The target is a eukaryotic UBC core domain-containing protein: MSLTSAKRLRKEMHKLQTSPPDEDIRMSADEDDIRQWRAYIRGPPDTPFAGGIYELKITVGQQYPMVPPCMRFVTKVFHPNVHFNTGEICLNILKKDWSPAWSLQGACRAILALLAHPEADSPLNCDAGNMVRAGDMRAFRSVARLYNEELASKDWPADF

The starting design is a 90-residue minibinder: MKREIKIVRKILEILEENKEELSRIEFSLADKELIRLYRKHGLNPYAAALVIARARLYVREKYGELPPDEMTYEEFKALLKAFLKYLESR

The two are predicted to dock like this:
């Protein structure tokens, strides 16, 4: 139990509820558990993810914000830094570069930046990483777009 | 490995069965017409796209350069046959 962690999460929730909806990020905590969040992000323009809405699951521990949240894709995405089957995300600000100055929404925005700028040197998805490192961007974009068109939602969920 | 061989063989069958239609166009990896044909013949288009991407990387490793982004029917078939031979020899 951490009163500081719960207070921080309620503050983030309040800010989301009282602000205009973000153009690219919508998110909310579960009604029964402020430490379980769902987020939906819009694929960045000029990427093979454009036009897709992707669901993220966020689990927040008792030591948040001193410790980062655990975040993963629920929607399948073909990207070098996302494990295809588990949705695990390889991003330094979710690990060693985390700072309490980040917020859950800020972390979602960092994930959007990662989608637009893959880091192919340490892939969690070897097929995607191999395509990018080899310079086969046509193959990478084609496969990623196929998954986007088939698996990502086209609209925000009704209650978000 | 065995599943990749089955997928490559299935793609080659689809190409042969639709040769007249496909000989008139050039292909990208995720060409809409190919995807439609994969689905029509019960082949998972995601699996097909990944196997083709791996075949392109094999050619790059062997010959030092990537195949063209768009390929003719004969070039595409040759790519897949070369990759199939490689898979069967391992």

The site on the target is mostly helical. It combines hydrophobic residues (F78, M131, V143, L146, Y147) with three acidic ones (D127, D136, E150) and the basic R138. The binder meets it mainly with helix 3, helped by helix 2 and nearby loops.

None of these binders has been made or assayed, and all structures and outcomes are computed. Each step mutates the working design, meaning the best one so far, and is compared with it. Mutations are always in the binder.

Step 1. Is complex formation with the target favoured or disfavoured by S28->Q, R56->N and D69->E?

Prediction: Disfavoured. In the working design, R56 on helix 3 forms a salt bridge with target D136, loop residue D69 forms another with target R138, and loop residue S28 has no lasting contact. The variant cannot be placed reliably on the target, so its contacts are unknown. Losing the charge at 56 is a plausible cause, but the three mutations cannot be separated here.

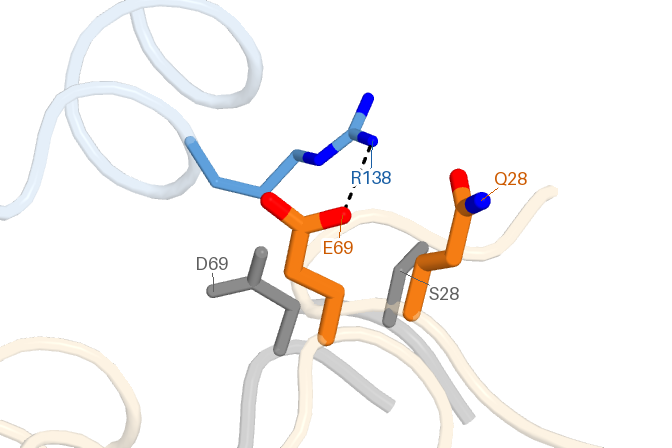
D69->E and S28->Q are shown with target R138, with old side chains in gray, new ones in orange and target residues in blue. Throughout, dashed lines are the polar contacts of just the one model drawn; some don't hold up in repeat predictions, and the text doesn't count them.

Step 2. How does R56->S change affinity for the target?

Prediction: Probably lowers it. Serine is short and neutral, so it cannot replace arginine's salt bridge to target D136. No dependable binding geometry emerges, but this single mutation suggests that the charge pair matters.

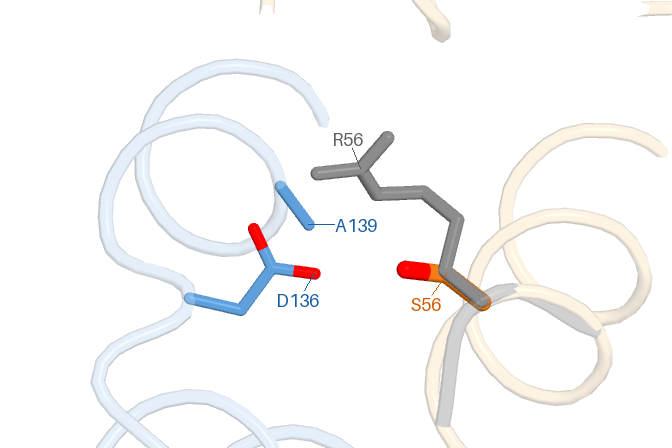
R56->S is shown with target D136 and A139, the variant superimposed on the earlier design's pose.

Step 3. With S28->L, R56->Y and L57->T, is binding tightened or loosened?

Prediction: Loosened, by the look of it. Tyrosine offers target D136 no positive charge, and threonine is smaller than L57, which rests against target N130 from helix 3. Either change could hurt, and the variant's placement is too uncertain to say which does, or whether L28 contributes.

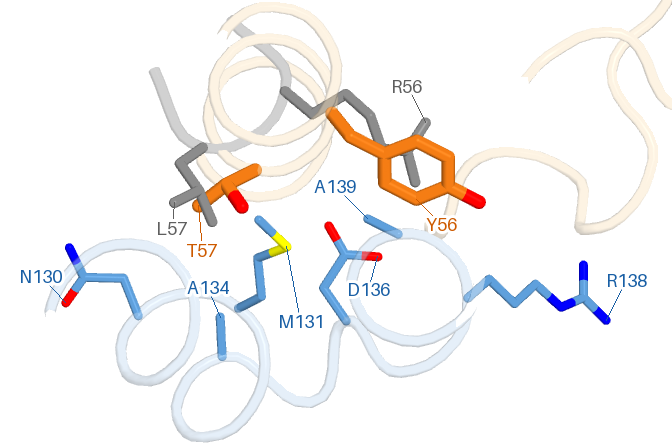
R56->Y and L57->T are shown among target N130, M131, A134, D136, R138 and A139.

Step 4. Does the R60->E variant bind less or more avidly than the working design?

Prediction: Less avidly. R60, on helix 3, lies against target A134 and hydrogen-bonds to its backbone. Glutamate cannot donate that bond, and it may bring negative charge too near target D136. Both explanations are inferences, since the variant settles into no clear position.

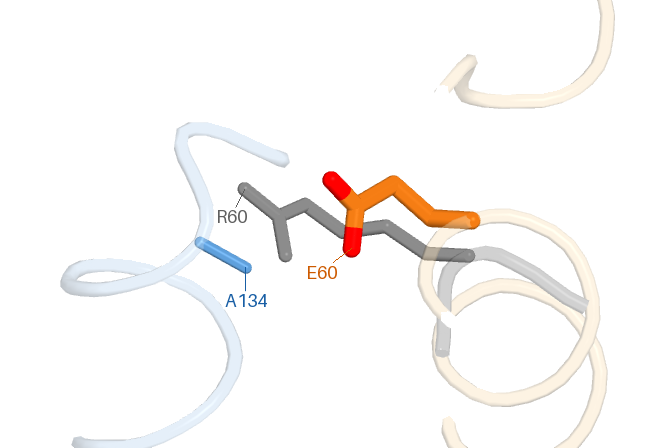
R60->E is shown beside target A134.

Step 5. Does L66->H favour or disfavour formation of the complex?

Prediction: Disfavours it. L66 sits in a binder loop and leans on target D136. Histidine is flatter and more polar, and may fill that space less well, though the modelled complex is too uncertain to confirm it.

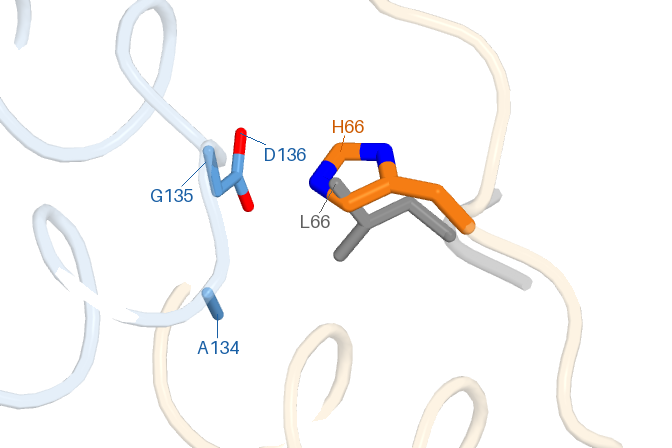
L66->H is shown with target A134, G135 and D136.

Step 6. What does L50->H do to affinity?

Prediction: Probably lowers it. L50 projects from helix 3 onto target F78 and D127. Leucine is a natural partner for a phenylalanine ring, whereas burying histidine is costly unless its nitrogens find hydrogen bonds. That may be why the variant has no convincing fit.

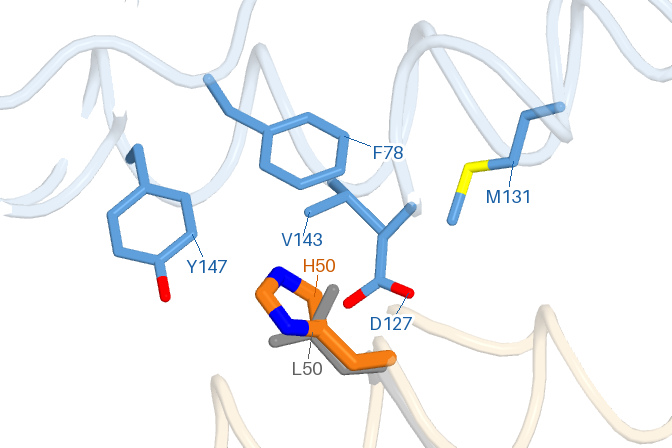
L50->H is shown among target F78, D127, M131, V143 and Y147.

Step 7. With R39->A, L57->D and L66->P, does binding tighten or loosen?

Prediction: It appears to loosen. Alanine cannot keep the salt bridge from R39, on helix 2, to target E150. Aspartate puts a charge where L57 meets target N130, and proline constrains the loop beside target D136. With no trustworthy structure of the complex, all three remain suspects.

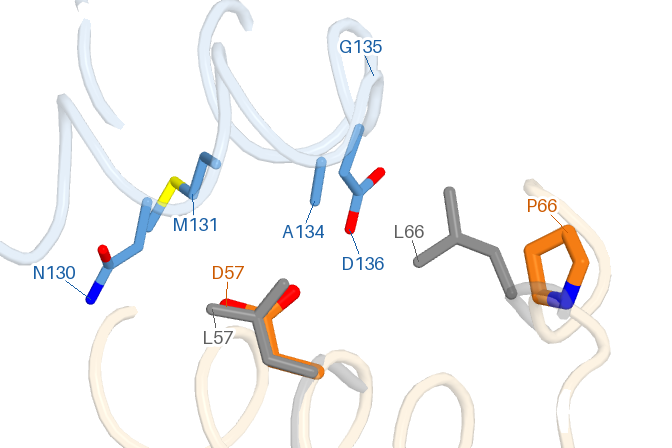
L57->D and L66->P are overlaid on the earlier design's pose, with target N130, M131, A134, G135 and D136.

Step 8. Does a variant carrying L29->H, R54->K and L57->E bind less or more avidly?

Prediction: Less avidly. Loop residue L29 normally touches target A139 and S142, while R54 on helix 3 pairs with target D127. Lysine keeps the charge with less reach, and both leucines give way to polar side chains. Lost hydrophobic contact is a reasonable guess, but the new contacts cannot be resolved.

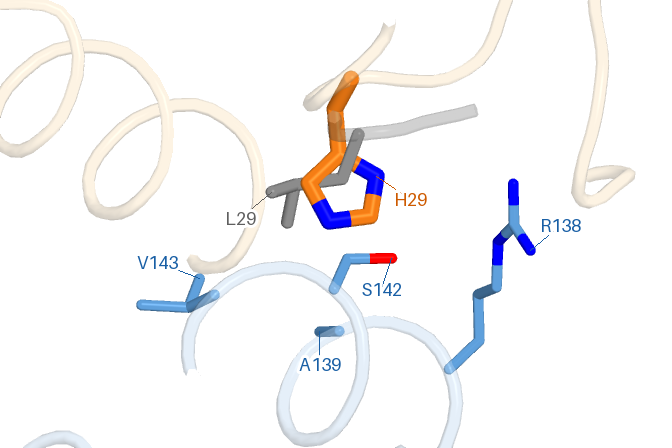
L29->H is shown with target R138, A139, S142 and V143.

Step 9. Is complex formation favoured or disfavoured by R39->E, Y46->I and L66->E?

Prediction: Disfavoured. The glutamates replace residues that face target E150 and D136, so both could be repelled. Isoleucine replaces the helix 3 tyrosine that lies across target L146, Y147 and E150. The variant's binding mode is unclear, and no single mutation can be blamed.

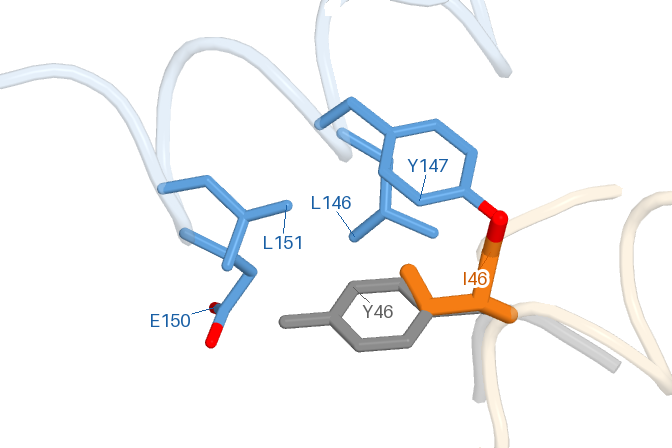
Y46->I is shown with target L146, Y147, E150 and L151.

Step 10. How does R56->F change affinity?

Prediction: Probably lowers it. Phenylalanine has bulk but no charge to pair with target D136, and again the complex is poorly defined. Since a small polar residue and a large nonpolar one each lose out alone, arginine's charge and reach seem to be what count.

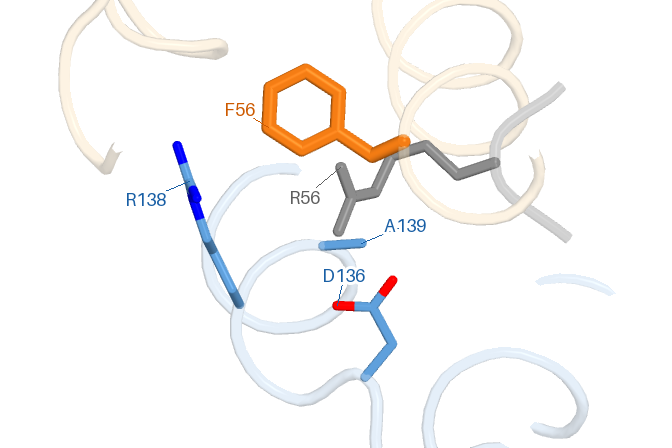
R56->F is shown with target D136, R138 and A139.

Step 11. With Y46->E, is binding tightened or loosened?

Prediction: Tightened, by the look of it, and by a large margin. E46 lies against the same target residues as the tyrosine: L146, Y147 and E150. It also places two negative charges close together at target E150, and binder R60 loses its hydrogen bond to the backbone of target A134. Both look like costs, so the contacts do not explain the gain. Y46->E is carried forward, the first change to the working design.

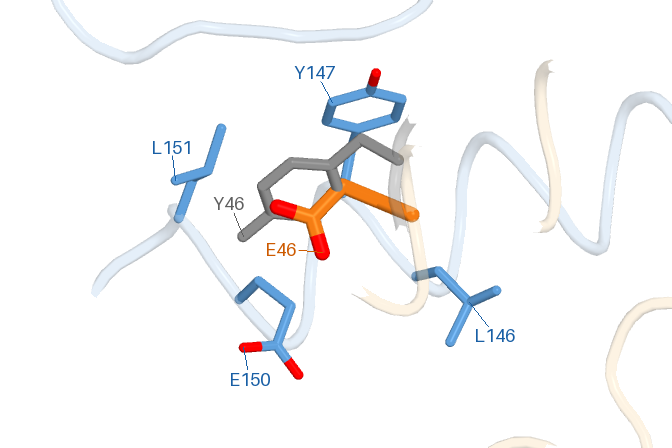
Y46->E is shown with target L146, Y147, E150 and L151.

Step 12. Does the A78->S variant bind less or more avidly than this new working design?

Prediction: More avidly. Position 78 is on helix 4, and neither alanine nor serine makes steady contact with the target. Any benefit is presumably indirect, perhaps through the binder's own fold. S78 joins E46 in the working design.

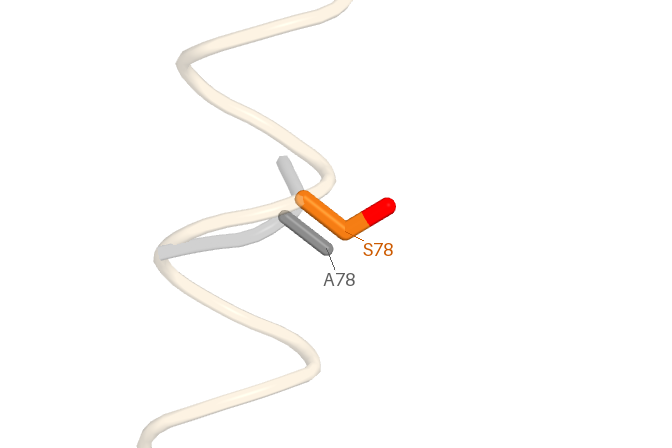
A78->S is shown with no target residue near enough to draw.

Step 13. Is complex formation favoured or disfavoured by F27->L?

Prediction: Neither; formation is essentially unaffected. This loop position has no consistent contact with the target before or after, and one hydrophobic side chain seems to serve about as well as the other. The working design keeps F27.

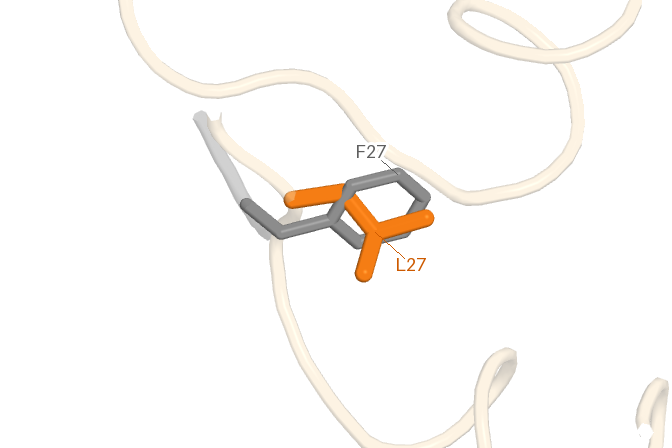
F27->L is shown with no target residue within drawing range.

Step 14. How do L29->I, E65->R and A82->E change affinity?

Prediction: They probably raise it. In the working design, L29 now touches only target A139. I29 reaches target S142 as well, and binder A30 also settles against S142, restoring contacts present at the start. Position 65, in a loop, and position 82, on helix 4, have no steady target contact in either form. A better-seated loop at 29 is a tempting explanation, but the gain belongs to the trio, and all three are kept.

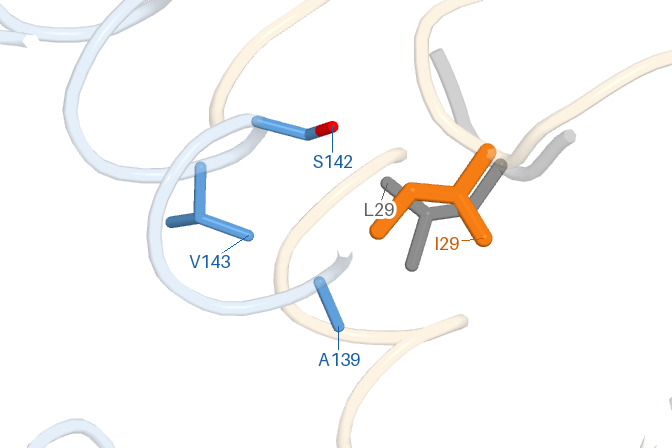
L29->I is shown with target A139, S142 and V143.

Step 15. With I29->N, E46->R and L57->T, is binding tightened or loosened?

Prediction: Greatly loosened, it seems. N29 keeps target A139 but loses S142. T57 only grazes target N130, where leucine lies against both N130 and M131. R46 looks attractive, retaining its neighbours, adding target L151 and forming a salt bridge with target E150. The lost packing may outweigh that bridge, or arginine may itself be a poorer choice than glutamate. None of these mutations is kept.

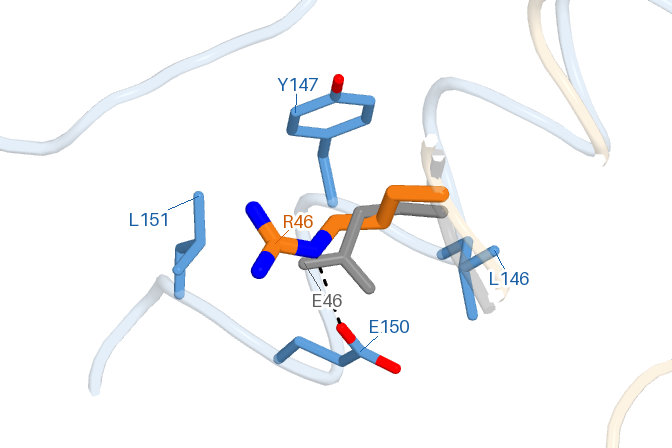
E46->R is shown with target L146, Y147, E150 and L151.

The best design overall comes from step 14 and carries L29->I, Y46->E, E65->R, A78->S and A82->E. It is predicted to bind far better than the start, with a confidently modelled interface.

Its sequence is: MKREIKIVRKILEILEENKEELSRIEFSIADKELIRLYRKHGLNPEAAALVIARARLYVREKYGRLPPDEMTYEEFKSLLKEFLKYLESR

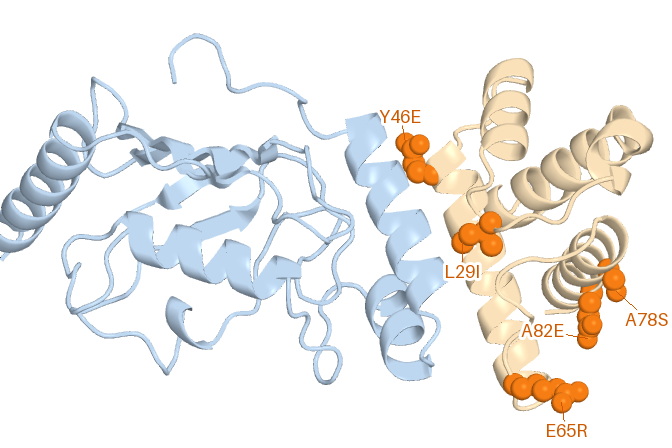
The whole final complex is shown with the target in pale blue, the binder in pale orange and side chains that differ from the start as orange spheres.

For this target, the predictions favour a helix with a hydrophobic face flanked by arginines. Binder L50 covers target F78, D127 and V143, A53 meets target M131, and L57 spans target N130 and M131. Binder R39, R54 and R56 pair with target E150, D127 and D136 respectively, while R60 rests on target A134. Around this core, nonpolar side chains seem to suit the site: binder I29 and A30 by target S142, I35 on target L146, and L66 on target D136. Binder D69 and E70 meet target R138, with E70 now supplying the salt bridge.

Single mutations give the clearest support for keeping L50, R56, R60 and L66. They also favour glutamate over tyrosine at 46 and serine over alanine at 78, for reasons the contacts leave open. The predictions argue against histidine at 50 or 66, a neutral residue at 56 and an acidic one at 60. Polar replacements at 29 and 57, and the loss of R39, also look unfavourable, though that evidence comes only from combined mutations.